# A nanobody against a Eubacteriales helix-turn-helix protein

The nanobody covers a helical surface near the C-terminus of its target, a helix-turn-helix protein from Eubacteriales. Along this stretch, valine, leucine and alanine side chains lie among serines and charged residues. All structures here are computed, and every statement about binding rests on a prediction rather than a measurement.

Target sequence: MNSEELGKRIKEARLAKKMTQSELVGTFITRNMLSRIESGNACPSVKTLEYLAGRLDLPAGSLISDEVQGEEDPDRNAQQLITVKRLYKESDYSACIKAAEKLIGSEFEDEGQAITARCCIALSEKAMNSGDKAAAIKYAKQALELSDKGIYKSREISVDATLKLSEIAGGK

Starting nanobody: QVQLVESGGGLVQAGGSLRLSCAASGFTHPILGMAWYRQAPGKEREWVAAIDIKYGVTKYADSVKGRFTISRDNAKNTVYLQMNSLKPEDTAVYYCYVLSENDYWGQGTQVTVSA

Predicted starting complex, target first:
Amino acid sequence: MNSEELGKRIKEARLAKKMTQSELVGTFITRNMLSRIESGNACPSVKTLEYLAGRLDLPAGSLISDEVQGEEDPDRNAQQLITVKRLYKESDYSACIKAAEKLIGSEFEDEGQAITARCCIALSEKAMNSGDKAAAIKYAKQALELSDKGIYKSREISVDATLKLSEIAGGK
Amino acid sequence: QVQLVESGGGLVQAGGSLRLSCAASGFTHPILGMAWYRQAPGKEREWVAAIDIKYGVTKYADSVKGRFTISRDNAKNTVYLQMNSLKPEDTAVYYCYVLSENDYWGQGTQVTVSA
Repeated sequence: MNSEELGKRIKEARLAKKMTQSELVGTFITRNMLSRIESGNACPSVKTLEYLAGRLDLPAGSLISDEVQGEEDPDRNAQQLITVKRLYKESDYSACIKAAEKLIGSEFEDEGQAITARCCIALSEKAMNSGDKAAAIKYAKQALELSDKGIYKSREISVDATLKLSEIAGGK
Repeated sequence: QVQLVESGGGLVQAGGSLRLSCAASGFTHPILGMAWYRQAPGKEREWVAAIDIKYGVTKYADSVKGRFTISRDNAKNTVYLQMNSLKPEDTAVYYCYVLSENDYWGQGTQVTVSA
């Protein structure tokens, strides 16, 4: 992406949030420097780009390459979440976990991790039913770790994982 | 040094009650869950009841639902098993189990229910 394209994206994102140049820069850089960046007459450093993306509530990656954000970018993460939810509903838990990995770093990361935790509970149960105690323990521990992360913390998953681990201990 | 101290076992007549205790001490990591298992002579060890320490949610084996109650005192790191309406089939060695960074087992306490 050239500096002209980058500057245009920054300006459009700022205007979409109804911010002045002065409001966006705060004390980090000068308004004049932002004006030059937006016009394509200066290239921001990585640190400047991270600051601007943070103020605009955008991932820094969304300001770097238009190939990453092609014609499907506005809906890409939402479609991936729909795919994750479909795989979960179909009980394809291993595929569901792999699909949810693509949500890491997105606005849906926390929900993807919560669904992954649900998948891990289900895989732990399947492994226990098939006599694979080691796999059952592995998945239940993974679910427990995920249950205490992000805004989708789940008492239910935390309880289910803990009780399942306590039940597995003597299952030999 | 981690210690699990079980108490409250003994001999009781059918229809009677006993209360088991398991006091956990010496843990340097959080206790996540506690459970009771039992093993009758000639049988496999079986899970009886468990409690999630953080939220206090309990789960029971079908054979003891409605008769046994697991509870906790988090201040003392102690779990209890209240056993009511005891049957001769409940005769077993009862083991305390603690889930923390590792699995920990008590030495067992004998419960004998006479006809």

Numbering is sequential along each chain, with no antibody scheme. The binder ends at position 115, so any higher number belongs to the target.

At the start, the binder's CDR2 lies over target Arg155, Val159 and Leu163, and its Lys59 forms a salt bridge with Glu167. CDR3 and the framework residues Tyr37, Trp47 and Trp105 cover the stretch from Leu165 to Gly170. Each round modifies the working design, meaning the best one so far.

## CDR2 and CDR3 along the C-terminal helix

Round 1 makes A50L and V57M, both in CDR2, for a predicted gain. Ala50 only grazes the target, whereas Leu50 rests against Val159, Thr162 and Leu163. Met57 keeps the valine's contact with Val159 and also reaches Arg155. The pose shifts, bringing framework Trp47 from Glu167 onto Leu163. The longer nonpolar side chains probably cover this face better, though their contributions cannot be separated. Both enter the working design.

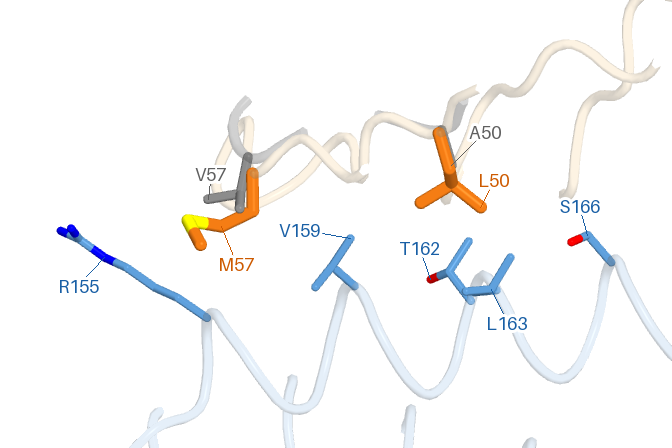
A50L and V57M near target Arg155, Val159, Thr162 and Leu163, with the old binder laid onto the new pose, old side chains in gray, new ones in orange and target residues in blue. Each close-up shows one of several predicted models, with close polar atoms joined by dashes; the description keeps to bonds found in a majority of the models.

Round 2 tries D103Y in CDR3, which is predicted to impair binding. Aspartate and tyrosine both touch target Ala169, so the ring finds no new partner. Elsewhere Leu50 loses Val159 and Lys59 gains Leu163, which does not clearly explain the result. Asp103 stays.

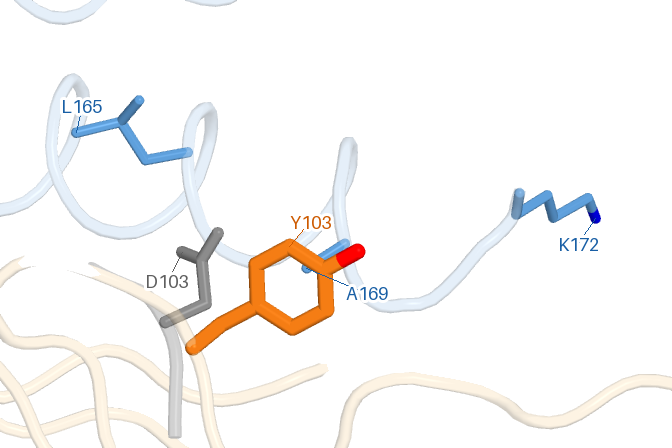
D103Y beside target Leu165, Ala169 and Lys172.

In round 3, the CDR2 substitution D52E is predicted to be advantageous. Glutamate preserves the aspartate's hydrogen bond to target Ser158 and its contact with Val159, and also lies against Ser158. Binder Lys54 now meets Asp148, although Leu50 leaves Val159. The extra methylene plausibly allows closer packing while keeping the polar bond. Glu52 is carried forward.

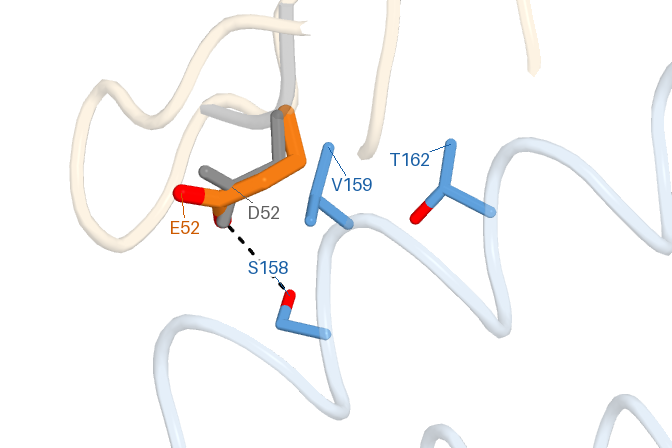
D52E with target Ser158, Val159 and Thr162.

Round 4 pairs T58V in CDR2 with Y97L in CDR3, and the pair outperforms the working design in silico. Position 58 hardly reaches Val159 either way. Leu97 contacts both Ser166 and Ala169, where the tyrosine meets only Ser166. Binder Leu32 also gains Leu144, and Tyr37 a hydrogen bond to the Ser166 backbone. Leucine may fit better among these small residues, but neither substitution is tested alone. Both are kept.

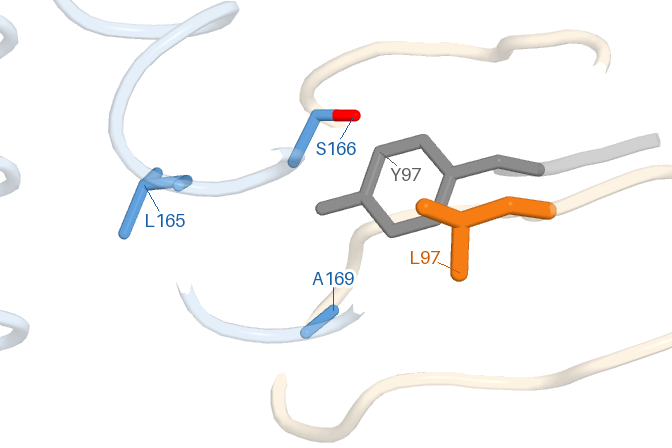
Y97L against target Leu165, Ser166 and Ala169.

## CDR2 and the surface around target Ser158

Round 5 combines L50F and Y55G in CDR2, with a large predicted loss. The binder adopts a different pose, with Phe50 on Leu165, Ser166 and Ala169 instead of the leucine's Thr162 and Leu163. Tyr55 hydrogen-bonds to the Ser147 backbone and lies across Ser154, Arg155 and Ser158, while glycine holds no lasting contact. Either the added bulk or the missing ring could drive the rearrangement. Neither substitution is kept.

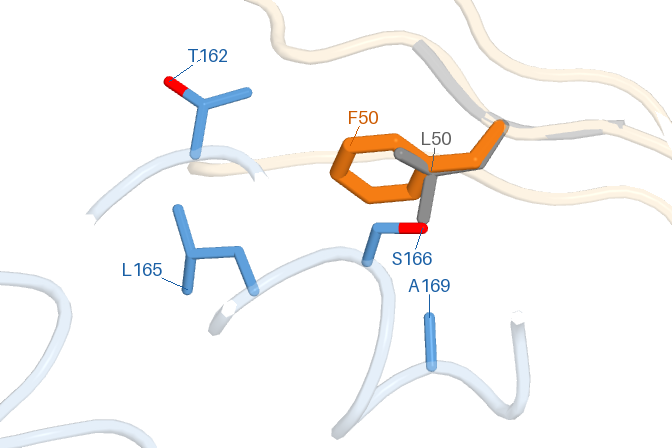
L50F with target Thr162, Leu165, Ser166 and Ala169, the old binder laid onto the new pose.

Round 6 makes Y55S alone, and it is predicted to be severely damaging. Serine retains only the contact with target Arg155. It has a hydroxyl, but is evidently too short to reach the Ser147 backbone or cover Ser154 and Ser158. Tyr55 remains.

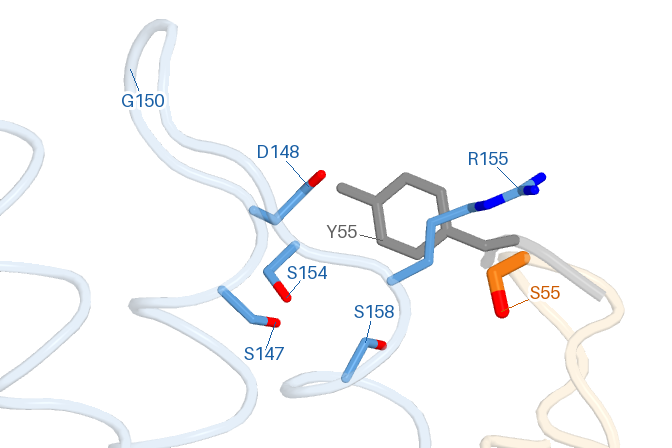
Y55S among target Ser147, Ser154, Arg155 and Ser158.

Round 7 introduces E52H in CDR2 and L99N in CDR3, and the variant underperforms by a wide margin in silico. Histidine keeps the glutamate's contacts and adds a hydrogen bond to Thr162. Asn99 holds Ser166 but gives up the leucine's nonpolar contact with Leu165. Binder Tyr55 also loses Ser147 and Ser154, and Lys54 loses Asp148. These losses appear to outweigh the new bond, and the pair is dropped.

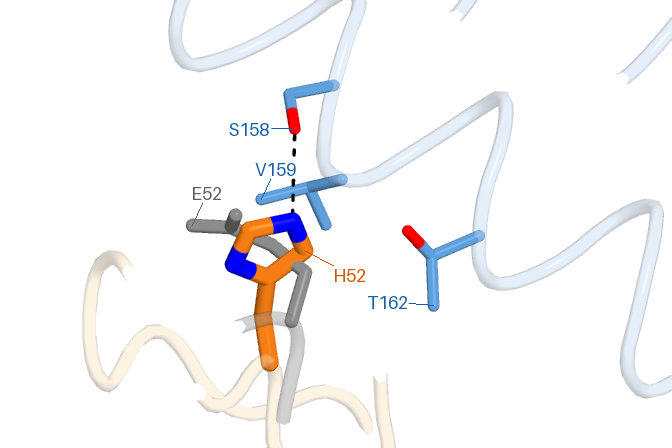
E52H beside target Ser158, Val159 and Thr162.

## CDR1 and its neighbouring loops

For round 8, L32F in CDR1 and L99T in CDR3 give a predicted loss. Phe32 touches target Leu144 just as leucine does. The shorter Thr99 merely brushes Leu165 and Ser166, where Leu99 sits firmly. Together with round 7, this suggests that Leu165 needs a nonpolar partner with enough reach, though position 99 never changes alone. Both leucines stay.

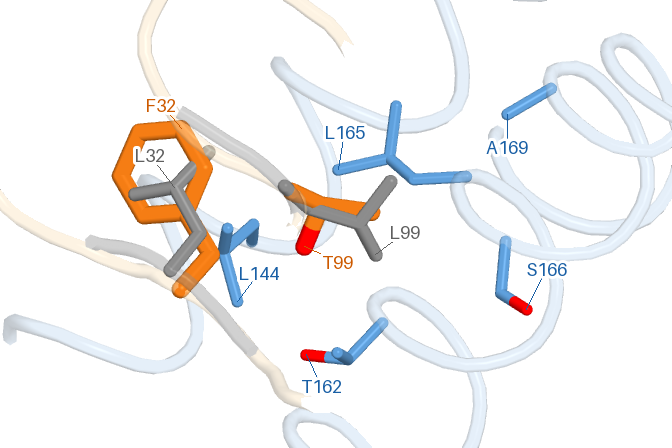
L99T and L32F near target Leu144, Thr162, Leu165 and Ser166.

Round 9 joins L32F to Y55S and is predicted to impair binding greatly. This time Phe32 extends from Leu144 to Thr162 and Leu165, but binder Leu99 loses Leu165 and Ser55 again keeps only Arg155. Since Y55S causes a large predicted loss by itself, the missing tyrosine is a sufficient explanation. The variant is set aside.

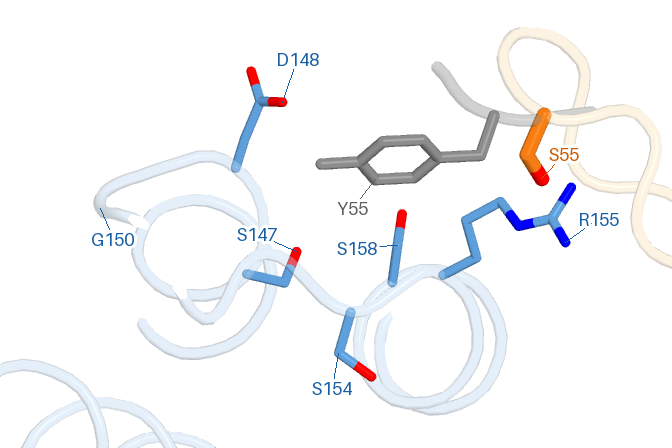
Y55S with target Ser147, Asp148, Ser154, Arg155 and Ser158.

Round 10 tests G33S in CDR1 with S100G in CDR3, and the predicted loss is large. Both positions are marginal: Ser33 skims Ser166 as well as Thr162, and Gly100 gives up a faint contact with Lys141. Elsewhere, Lys54 leaves Asp148, Tyr55 leaves Ser154 and Trp105 leaves Ala169. Moving a glycine from one loop to another may alter their shapes, but the local contacts say little. Neither change is retained.

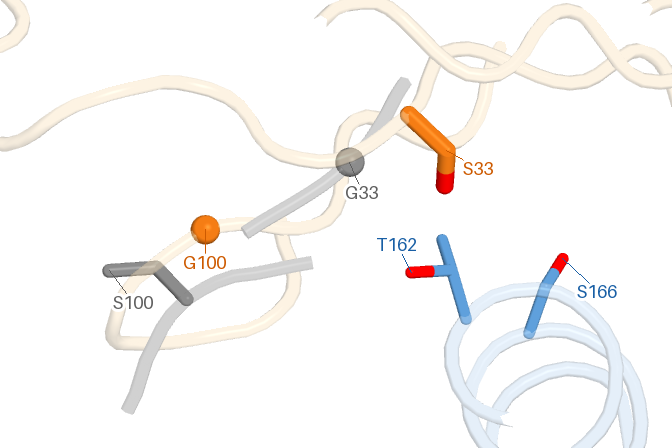
G33S and S100G, with target Thr162 and Ser166.

## The helix from target Val159 to Ala169

In round 11, K59R in CDR2 and L97G in CDR3 are predicted to be highly damaging. Lys59 by now contacts Val159 and forms its salt bridge with Asp160; arginine preserves both and adds Leu163. Gly97 loses the leucine's hold on Ser166 and Ala169, and the binder's contacts with Ser147, Asp148 and Ser154 also go. Removing the leucine is the likelier cause, although it is not isolated. The working design is unchanged.

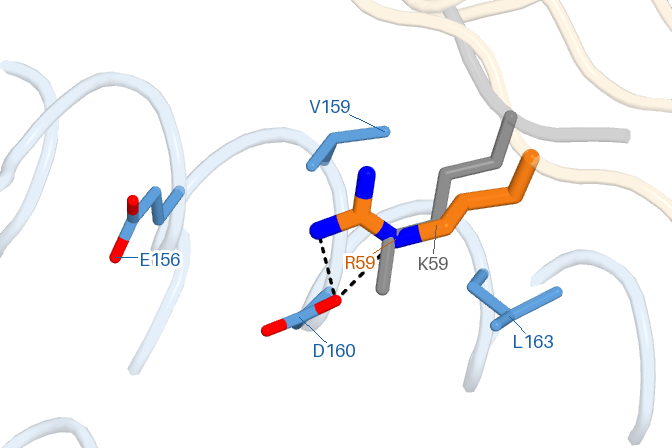
K59R near target Glu156, Val159, Asp160 and Leu163.

Round 12 combines L50I in CDR2 with D103Y in CDR3 and strongly underperforms in silico. Ile50 has the same partners as leucine, Thr162 and Leu163, while Tyr103 spreads from Ala169 to Ile137 and Leu165. Binder Tyr55 trades its Ser147 hydrogen bond for one to Asp148 and loses Ser154. D103Y alone gives a milder predicted loss in round 2, so isoleucine's branching may add to the cost, but the backgrounds differ. Both are discarded.

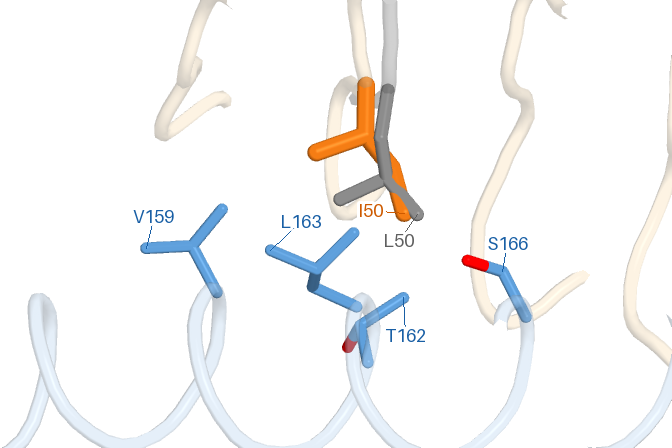
L50I with target Val159, Thr162, Leu163 and Ser166.

## CDR2 around target Arg155 and Asp160

Round 13 makes Y55I, for a large predicted loss. Like serine, isoleucine touches only target Arg155, and binder Glu52 also loses its hydrogen bond to Ser158. Nonpolar bulk alone therefore seems no more adequate than a hydroxyl alone. Tyrosine, which offers both a broad ring and a distant hydroxyl, stays.

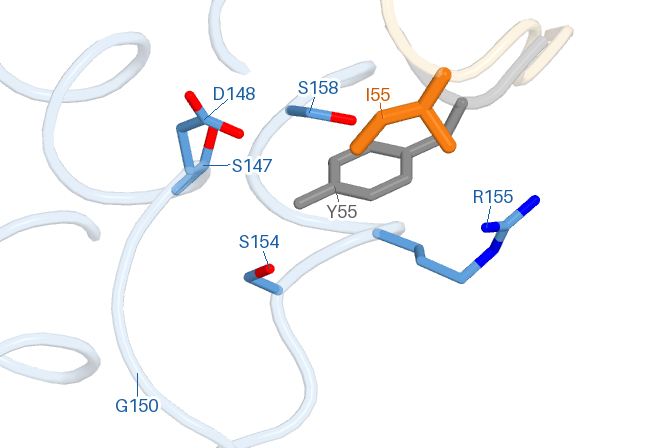
Y55I among target Ser147, Ser154, Arg155 and Ser158.

Round 14 applies M57V and V58Y in CDR2, which are predicted to impair binding sharply. Val57 touches Arg155 and Val159 as methionine does, and Tyr58 makes no stable contact where valine makes only a faint one. These contacts do not account for so large an effect. The pair is not adopted.

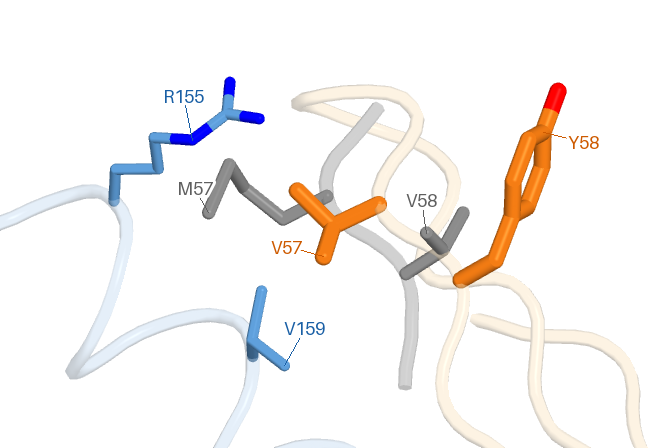
M57V and V58Y beside target Arg155 and Val159.

Round 15 pairs M57V with E101L in CDR3, and a large predicted loss follows. Val57 keeps the same partners. Leu101 makes a backbone hydrogen bond to target Lys141, which the glutamate scarcely meets, but it also removes a negative charge near that lysine. The recurrence of M57V hints that methionine's longer, flexible chain fits better. Met57 and Glu101 remain.

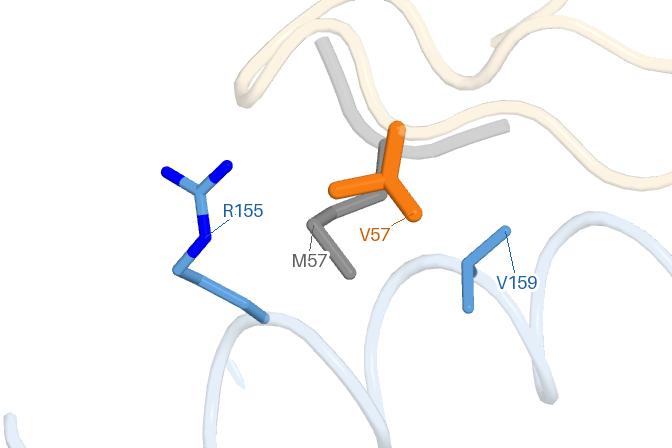
M57V against target Arg155 and Val159.

In round 16, K54E and M57V, both in CDR2, are predicted to be very damaging. Lys54 lies against target Asp148, so glutamate puts like charges close together, although it gains a salt bridge with Lys153. Val57 again keeps its partners, but the bonds from Tyr55 to Ser147 and from Lys59 to Asp160 disappear. Repulsion may contribute, yet M57V accompanies large predicted losses without it. Neither is carried forward.

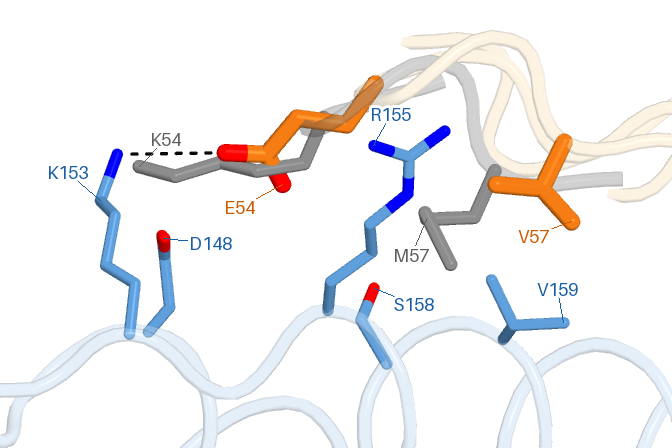
M57V and K54E with target Asp148, Lys153, Arg155 and Val159.

Round 17 makes K59L in CDR2, which is predicted to impair binding. Leucine keeps Val159 and adds Leu163, but cannot form the salt bridge with Asp160. The charge pair appears to be worth more than the added nonpolar contact, so Lys59 stays.

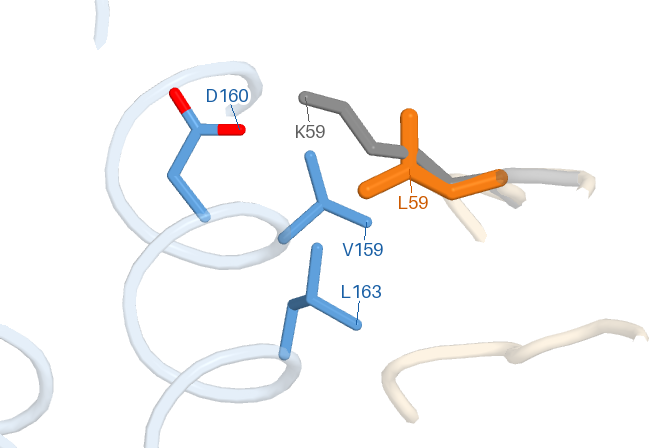
K59L near target Val159, Asp160 and Leu163.

## The interface as a whole

The best design is the one from round 4, carrying A50L, D52E, V57M, T58V and Y97L. It far outperforms the starting nanobody in silico, and its interface is predicted with confidence.

Final nanobody: QVQLVESGGGLVQAGGSLRLSCAASGFTHPILGMAWYRQAPGKEREWVALIEIKYGMVKYADSVKGRFTISRDNAKNTVYLQMNSLKPEDTAVYYCLVLSENDYWGQGTQVTVSA

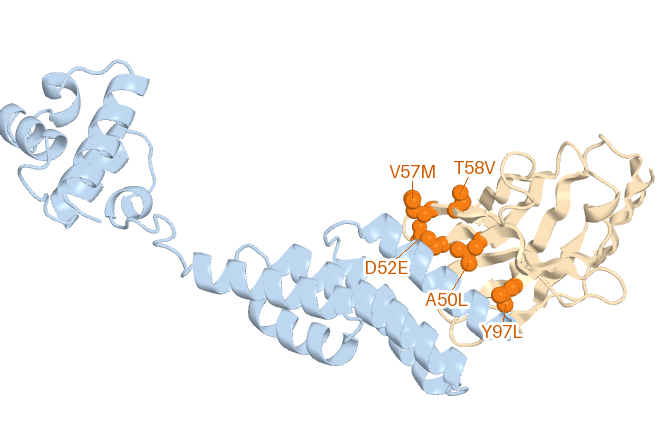
The whole final complex, with the target in pale blue, the binder in pale orange and side chains that differ from the start as orange spheres.

The predictions favor a binder that lays nonpolar side chains along the target's C-terminal helix and secures them with polar contacts. The clearest preferences, each isolated by a single substitution, lie in CDR2. Position 55 favors tyrosine, covering Ser154, Arg155 and Ser158 and bonding to the Ser147 backbone. Position 52 favors glutamate over aspartate at Ser158, and position 59 favors a positive charge facing Asp160.

Evidence from paired substitutions supports Leu50 on Thr162 and Leu163, Met57 on Arg155 and Val159, Leu97 on Ser166 and Ala169, and Leu99 on Leu165. Binder Leu32, Lys54 and framework Tyr37, Trp47 and Trp105 complete the modelled interface.

The predictions disfavor replacing Tyr55, neutralizing Lys59 and placing tyrosine at 103. With less certainty, they also disfavor shortening the side chains at 57, 97 or 99 and bringing an acid close to target Asp148. A new local contact is not enough for a predicted gain, particularly when Tyr55 loses its hold around Ser147 and Ser154.